Designing a minibinder against an ABM domain-containing protein

The target is an ABM domain-containing protein from Alphaproteobacteria.

Target sequence: MFTMSFRCLAFSAATAIAPLSIQSAWAQEAWMVVTHEVEDFDRWKEVFDQALPTRRSVGEVASYIMHNPADQYRITVWFEWDTMERARAWASDPALASGMTAAGVVSIPVFAFHDIESTTDQMQMALEHR

Starting binder: DDFEDDLRRYDRARDDLRRRIEEDLDPDELRIQARFWHDRMRNSINKYFRDNGGDRDDRRRVIREIDTAYREFLALIRRRR

Here is the predicted structure of the unmutated complex.
Amino acid sequence: MFTMSFRCLAFSAATAIAPLSIQSAWAQEAWMVVTHEVEDFDRWKEVFDQALPTRRSVGEVASYIMHNPADQYRITVWFEWDTMERARAWASDPALASGMTAAGVVSIPVFAFHDIESTTDQMQMALEHR
Amino acid sequence: DDFEDDLRRYDRARDDLRRRIEEDLDPDELRIQARFWHDRMRNSINKYFRDNGGDRDDRRRVIREIDTAYREFLALIRRRR
Repeated sequence: MFTMSFRCLAFSAATAIAPLSIQSAWAQEAWMVVTHEVEDFDRWKEVFDQALPTRRSVGEVASYIMHNPADQYRITVWFEWDTMERARAWASDPALASGMTAAGVVSIPVFAFHDIESTTDQMQMALEHR
Repeated sequence: DDFEDDLRRYDRARDDLRRRIEEDLDPDELRIQARFWHDRMRNSINKYFRDNGGDRDDRRRVIREIDTAYREFLALIRRRR
């Protein structure tokens, strides 16, 4: 007959939660940069936003949409992904090409994949405070 | 002309891809660019013939040239390994 140690119950729930949260923050270092031209920013943005639930389900953590100040039709999106493997898989999915055409992307997109290898204190603070 | 603008855009992308293949870039970035180029070229050619008509043998020939160029890009990217 096994008796449960009640002295440890108060720490079991707290211990199980905290380590996973800390490790998840370190795993969010995969970045993908996508540059392309669009016909119409509002149309593109609408389609881009509609696809957010799908991108979240396959690993997107965040996206930052930037205009070229001299050419508002040239869009660069900085994606943070939970892993590099999942970012590469999304970029390689044939359905993405069809989705970009439907969104009004008119150029051949250029993809770049980056790890954050090191930062200055200012860059690290910006990532943490966003 | 939208079609001519698209072809100029895609020709520049093809030339960029040829240049980038000679650099020590991530092969996934190169394969993704090649796939988008291939898809856009095929779609633009097929749209042109659908909208304007034309000789079906000419369309097939151009599509084969595009498909052949795509396979050549993939082979070049693979050989860099």

All structures and binding effects here were computed rather than measured, and they may be mistaken.

1. The first round combined Arg35→Gly and Arg40→Met in the binder's second helix. Arg35 had hydrogen-bonded to the backbone of target Ser92, and Arg40 to that of Val105 while resting against Ile108. In the prediction, the variant looked like a worse binder than the starting design, which remained the baseline. Gly35 made no lasting contact, Met40 only touched Val105, and the binder shifted, losing salt bridges to target Glu37 and Arg88. Giving up these polar anchors probably outweighed methionine's packing.

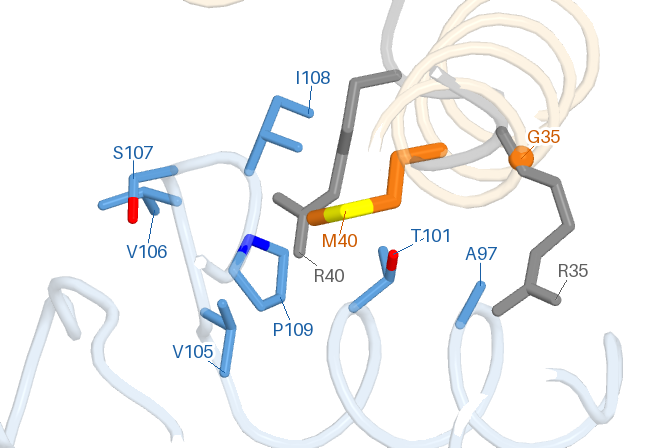
Arg40→Met and Arg35→Gly near target Val105 and Ile108, with old side chains in gray, new ones in orange and target residues in blue. Dashes in these pictures mark polar contacts in a single prediction; only those that persist from model to model count as bonds in the text.

2. Phe3→Tyr and Asn43→Tyr changed two residues with no steady hold on the target. According to the prediction, the variant bound far worse than the baseline. No reliable bound arrangement emerged, and the original contacts do not explain why.

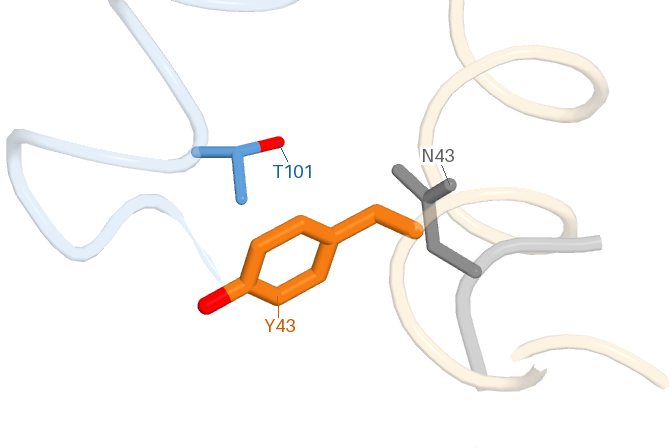
Asn43→Tyr beside target Thr101.

3. Next came Phe36→Tyr, Asp39→Tyr and Arg40→Phe. Phe36 had lain against target Leu96, Ala97, Met100, Pro109 and Phe111, Asp39 had grazed Ala97, and Arg40 had met Val105 and Ile108. The substitutions left a stronger predicted binder, which became the baseline. Tyr36 kept Ala97, Pro109 and Phe111 and hydrogen-bonded to the Ala91 backbone. Tyr39 covered Ala97 and Ser98, while Phe40 spread across Val105, Ser107, Ile108 and Pro109. The binder also shifted, and its Gln33 bonded to the backbone of target Pro109 and Phe111. Aromatic rings plausibly suited this largely nonpolar surface, though no single substitution could be credited.

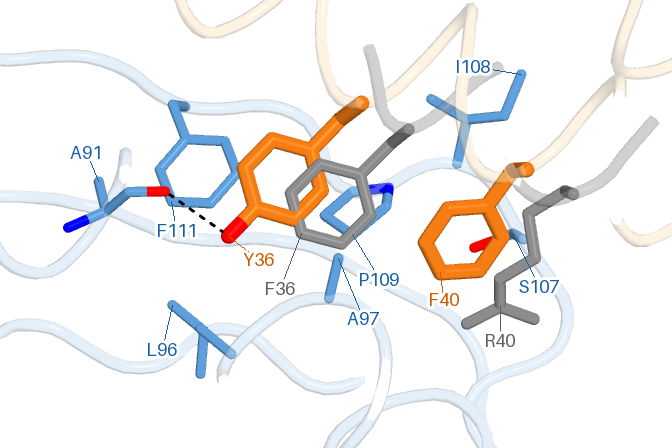
Phe36→Tyr and Arg40→Phe with target Ala91, Ala97, Ile108, Pro109 and Phe111.

4. Phe40→Ser replaced the ring lying over target Val105, Ser107, Ile108 and Pro109. The modelled variant looked like a much worse binder than the baseline. It could not be placed on the target with confidence. Serine was probably too small and polar to cover that loop.

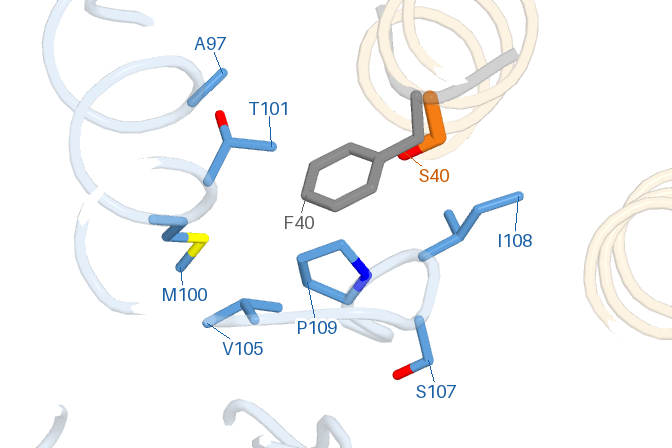
Phe40→Ser, overlaid on the baseline pose, near target Val105, Ile108 and Pro109.

5. This round joined Gln33→Ile, Tyr36→Ser and Tyr39→Arg. Gln33 had bonded to the backbone of target Pro109 and Phe111, Tyr36 had contacted Ala91, Ala97, Pro109 and Phe111, and Tyr39 had covered Ala97 and Ser98. Binding was predicted to be far worse than the baseline's, and no dependable pose was found. Removing two rings and a hydrogen-bonding amide probably stripped the middle of the interface, though their shares could not be separated.

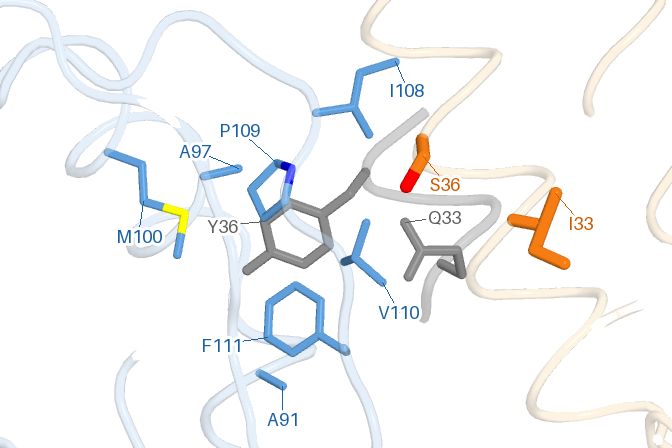
Tyr36→Ser and Gln33→Ile, overlaid on the baseline pose, near target Ala91, Pro109 and Phe111.

6. Trp37→Phe trimmed a side chain that had leaned on target Ile108. It left the design a stronger binder in the prediction and was carried forward. Phe37 only brushed Ile108, but binder Met41 now packed there, while binder Arg9 lost touch with target Ser107. The smaller ring may have let the helix settle more comfortably against the loop.

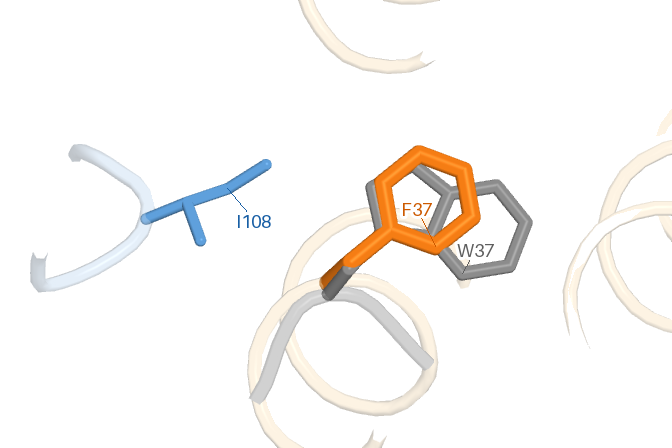
Trp37→Phe next to target Ile108.

7. Glu29→Asp, Gln33→Leu and Phe37→Tyr were tried together. Glu29 had lain along target Ala112 and Phe113, bonding to the latter's backbone, Gln33 had bonded to Pro109 and Phe111, and Phe37 had skimmed Ile108. The variant looked, by prediction, much worse than the baseline. Asp29 touched Phe113 and formed a salt bridge with target Arg88, Leu33 rested on Phe111, and Tyr37 still hardly reached Ile108. The backbone bonds from positions 29 and 33 vanished, as did one from binder Arg20 to target Phe111. The new salt bridge apparently could not replace them.

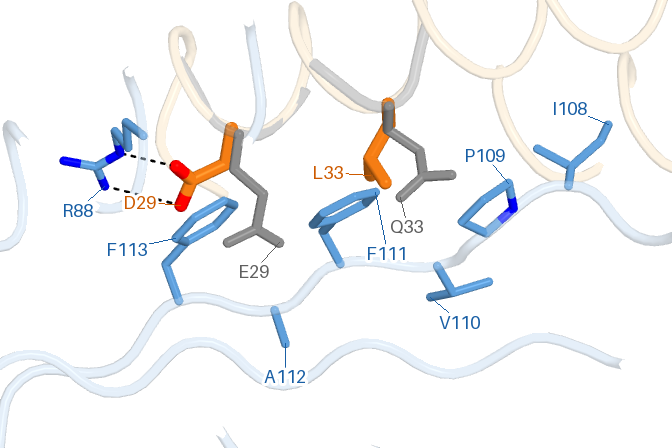
Glu29→Asp and Gln33→Leu with target Arg88, Pro109, Phe111 and Phe113.

8. Pro27→Leu and Asp28→Glu altered the start of the second helix. Pro27 had made no stable target contact, while Asp28 had formed a salt bridge with target Arg88. According to the prediction, the variant bound better than the baseline, and both substitutions were kept. Leu27 stayed off the target, and Glu28 preserved the salt bridge. Binder Phe40 gained target Ala97, while binder Arg20 lost its bond to Phe111. Glutamate's longer reach or a change in the helix's first turn may have helped, but the contacts gave no clear explanation.

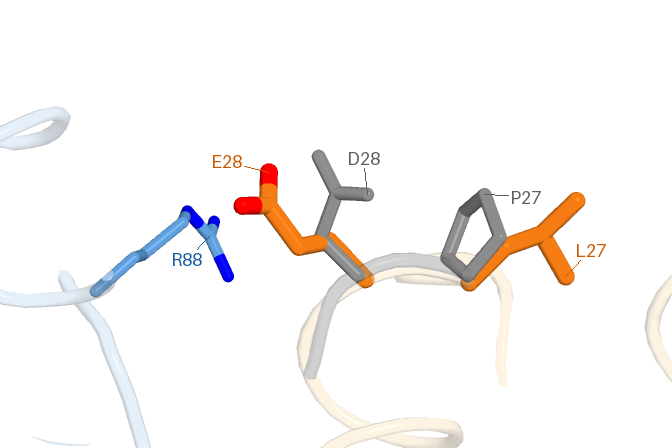
Asp28→Glu and Pro27→Leu near target Arg88.

9. Arg35→Gln was paired with Tyr36→Gly. Arg35 had touched target Ser92 and bonded to its backbone, while Tyr36 had bonded to Ala91 and packed against Ala97, Pro109 and Phe111. The pair left a far weaker predicted binder. Gln35 reproduced arginine's contacts, but Gly36 merely grazed Ile108. The missing ring was the likelier cause, and glycine may also have loosened the helix.

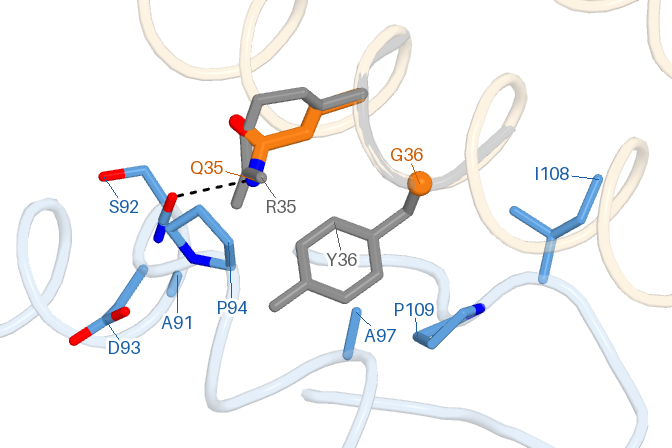
Tyr36→Gly and Arg35→Gln with target Ala91, Ser92, Ala97 and Pro109.

10. Gln33→Glu put a charge on the side chain that had bonded to the backbone of target Pro109 and Phe111. The computed variant looked much worse than the baseline and had no trustworthy pose. Glutamine's amide both donates and accepts hydrogen bonds, whereas charged glutamate only accepts them. The shape was nearly unchanged, so the lost donor or the new charge was probably responsible.

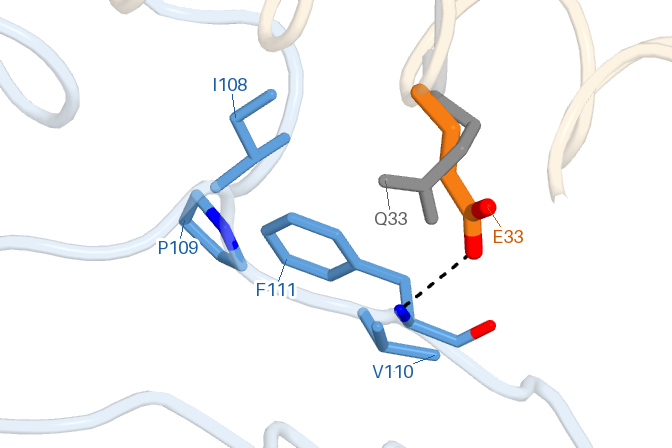
Gln33→Glu beside target Pro109 and Phe111.

11. Gln33→Phe set a ring in place of the same amide facing target Pro109 and Phe111. The prediction had it binding far worse than the baseline, again without a convincing placement. Phenylalanine cannot supply those hydrogen bonds, which suggested that this spot needed a polar partner for the backbone despite its nonpolar neighbours.

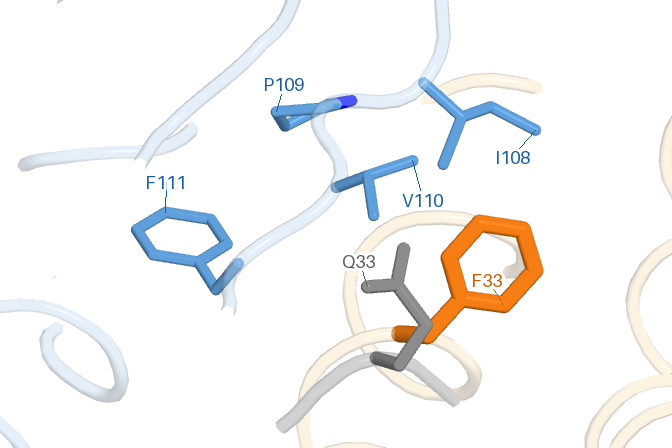
Gln33→Phe beside target Pro109, Val110 and Phe111.

12. Glu29→Trp replaced a residue that had run along target Phe111, Ala112 and Phe113 and bonded to the Phe113 backbone. It left the design a much weaker binder in the model. Trp29 touched the same residues but bonded to the Phe111 backbone instead, and binder Phe40 lost target Ala97. Tryptophan can donate a hydrogen bond but cannot stand in for glutamate as an acceptor, which likely mattered at Phe113.

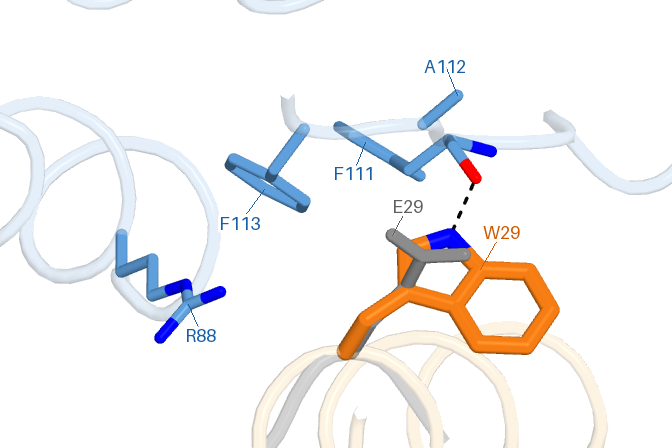
Glu29→Trp along target Phe111, Ala112 and Phe113.

13. This round combined Arg20→Leu, Asp26→Ala and Glu29→Leu. Arg20 had brushed target Val110 and Phe111, Asp26 had formed a salt bridge with Arg88, and Glu29 had held the strand at Phe113. The variant looked like a far worse binder than the baseline in the prediction. Leu20 and Ala26 made no lasting contacts, and Leu29 touched Phe111 and Phe113 without a hydrogen bond. Losing both acidic anchors probably hurt, although neither loss was isolated here.

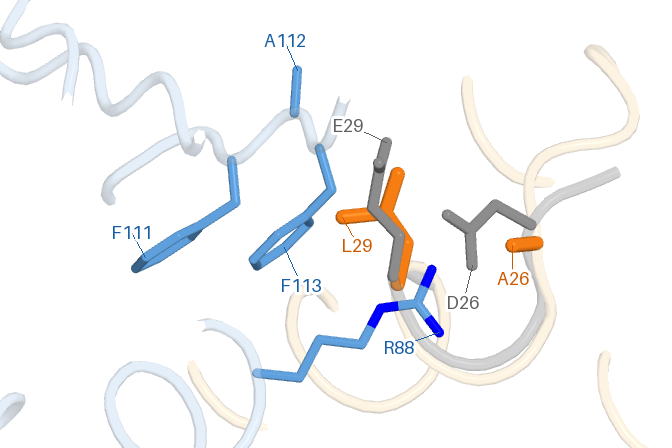
Glu29→Leu and Asp26→Ala near target Arg88, Phe111 and Phe113.

14. Glu29→Arg reversed the charge lying along target Phe111, Ala112 and Phe113. According to the prediction, the variant bound worse than the baseline. Arg29 touched both phenylalanines and bonded to the Phe111 backbone. Binder Tyr39 and Phe40 picked up target Thr101, although Phe40 lost Ala97. Every replacement at position 29, even the shorter aspartate, had now dropped the Phe113 backbone bond, suggesting that it needed both an acceptor and enough reach.

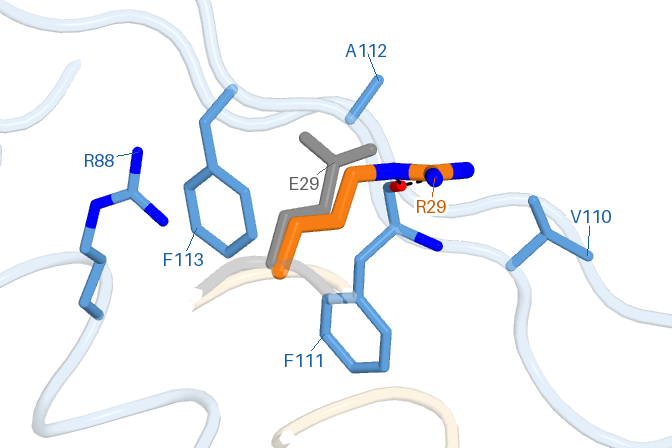
Glu29→Arg with target Arg88, Phe111 and Phe113.

15. Glu28→Leu changed a residue that had both packed against target Arg88 and formed a salt bridge with it. The substitution left a far weaker predicted binder. Leu28 kept the packing without the charge pairing, and binder Phe40 lost target Ser107. The negative charge seemed to be what counted here.

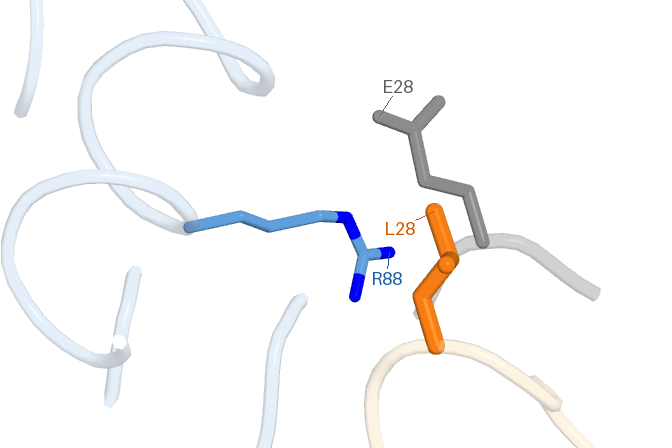
Glu28→Leu beside target Arg88, with the old binder overlaid on the new pose.

16. Tyr39→Lys exchanged the ring covering target Ala97 and Ser98 for a flexible, charged chain. The modelled variant looked much worse than the baseline. Lys39 reached only Ala97, and although binder Tyr36 gained target Met100, Phe40 lost Ser107. A broad ring probably covered these small helical residues better, and lysine found no acidic partner.

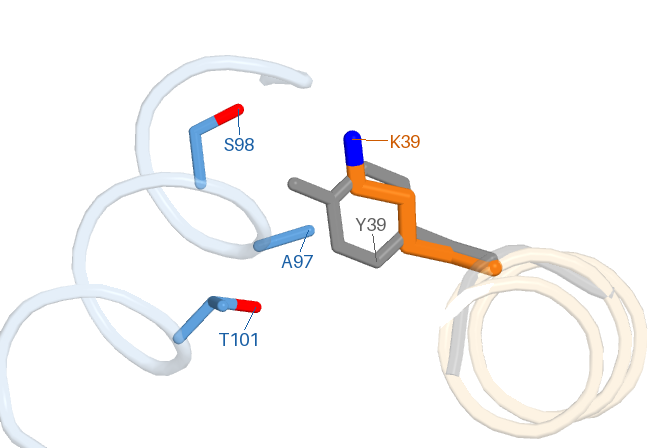
Tyr39→Lys near target Ala97, Ser98 and Thr101.

17. Ala13→Leu and Arg20→Tyr changed the binder's first helix, where Ala13 had lightly touched target Ile108 and Arg20 had skimmed Val110 and Phe111. Predicted binding was far worse than the baseline's. Neither new residue held a target contact. Binder Tyr36 gained target Leu96 and Met100 and Phe37 gained Ile108, while Phe40 lost Ala97. These changes did not account for so large a drop.

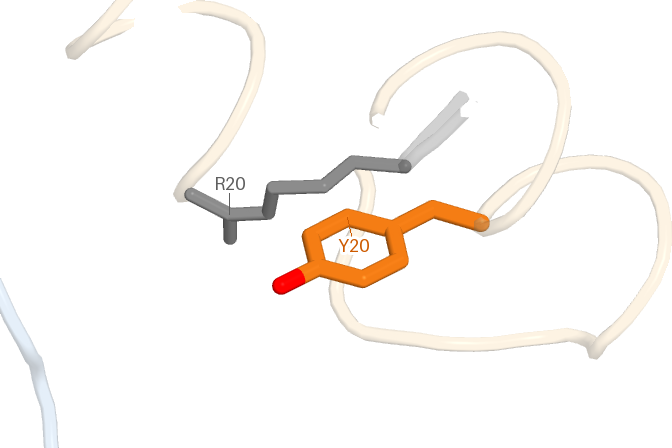
Arg20→Tyr, with the old binder overlaid on the new pose and no target residue close enough to show.

18. Tyr39→Phe came with Phe40→Ala. Tyr39 had covered target Ala97 and Ser98, and Phe40 had spanned Ala97, Met100, Val105, Ser107, Ile108 and Pro109. The pair left a much weaker predicted binder with no well-defined pose. Since serine alone at position 40 had done likewise, losing that ring was the probable cause, and the value of Tyr39's hydroxyl remained unknown.

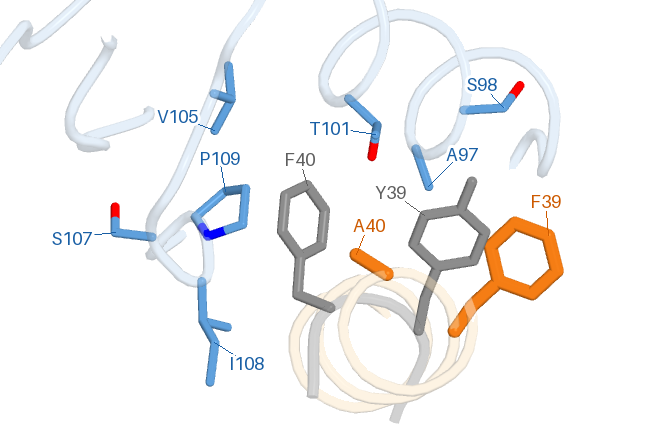
Phe40→Ala and Tyr39→Phe, overlaid on the baseline pose, near target Ala97, Ser98, Val105 and Ile108.

The best design was the one from round 8, carrying Pro27→Leu, Asp28→Glu, Phe36→Tyr, Trp37→Phe, Asp39→Tyr and Arg40→Phe. It was predicted to bind far better than the starting design, with a confidently modelled interface.

Final binder: DDFEDDLRRYDRARDDLRRRIEEDLDLEELRIQARYFHYFMRNSINKYFRDNGGDRDDRRRVIREIDTAYREFLALIRRRR

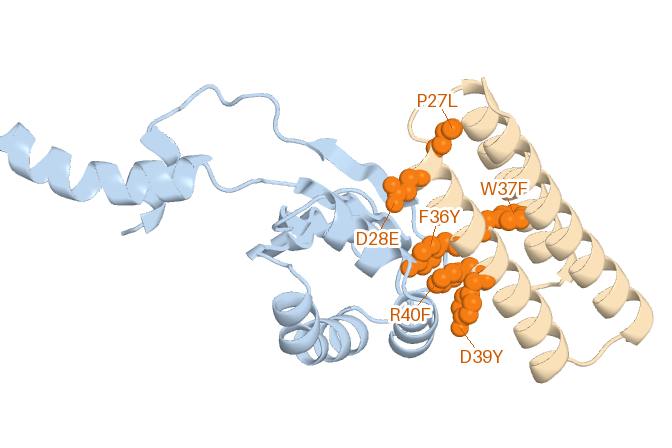
The final complex, with the target in pale blue, the binder in pale orange and side chains that differ from the start as orange spheres.

For this target, the predictions favor a binder helix with acidic residues at one end, backbone hydrogen bonds in the middle and aromatic rings farther along. Binder Asp26 and Glu28 pair with target Arg88. Glu29 supplies an acceptor long enough to reach the Phe113 backbone, and Gln33 offers a neutral amide to the backbone of Pro109 and Phe111. Ile32, never varied, packs between target Arg88, Ala91, Phe111 and Phe113, while binder position 35 reaches the Ser92 backbone with arginine or glutamine.

The favored rings are binder Tyr36 between target Ala91, Ala97, Pro109 and Phe111, Tyr39 over Ala97 and Ser98, and Phe40 across Met100 and the loop from Val105 to Pro109. Phenylalanine is preferred to tryptophan at binder position 37, with Met41 meeting target Ile108 and Asn43 bonding to Thr101. The predictions argue against shrinking the rings at 36 and 40, putting a positive charge at 39, removing the acid at 28, or trading the backbone bonds at 29 and 33 for hydrophobic bulk.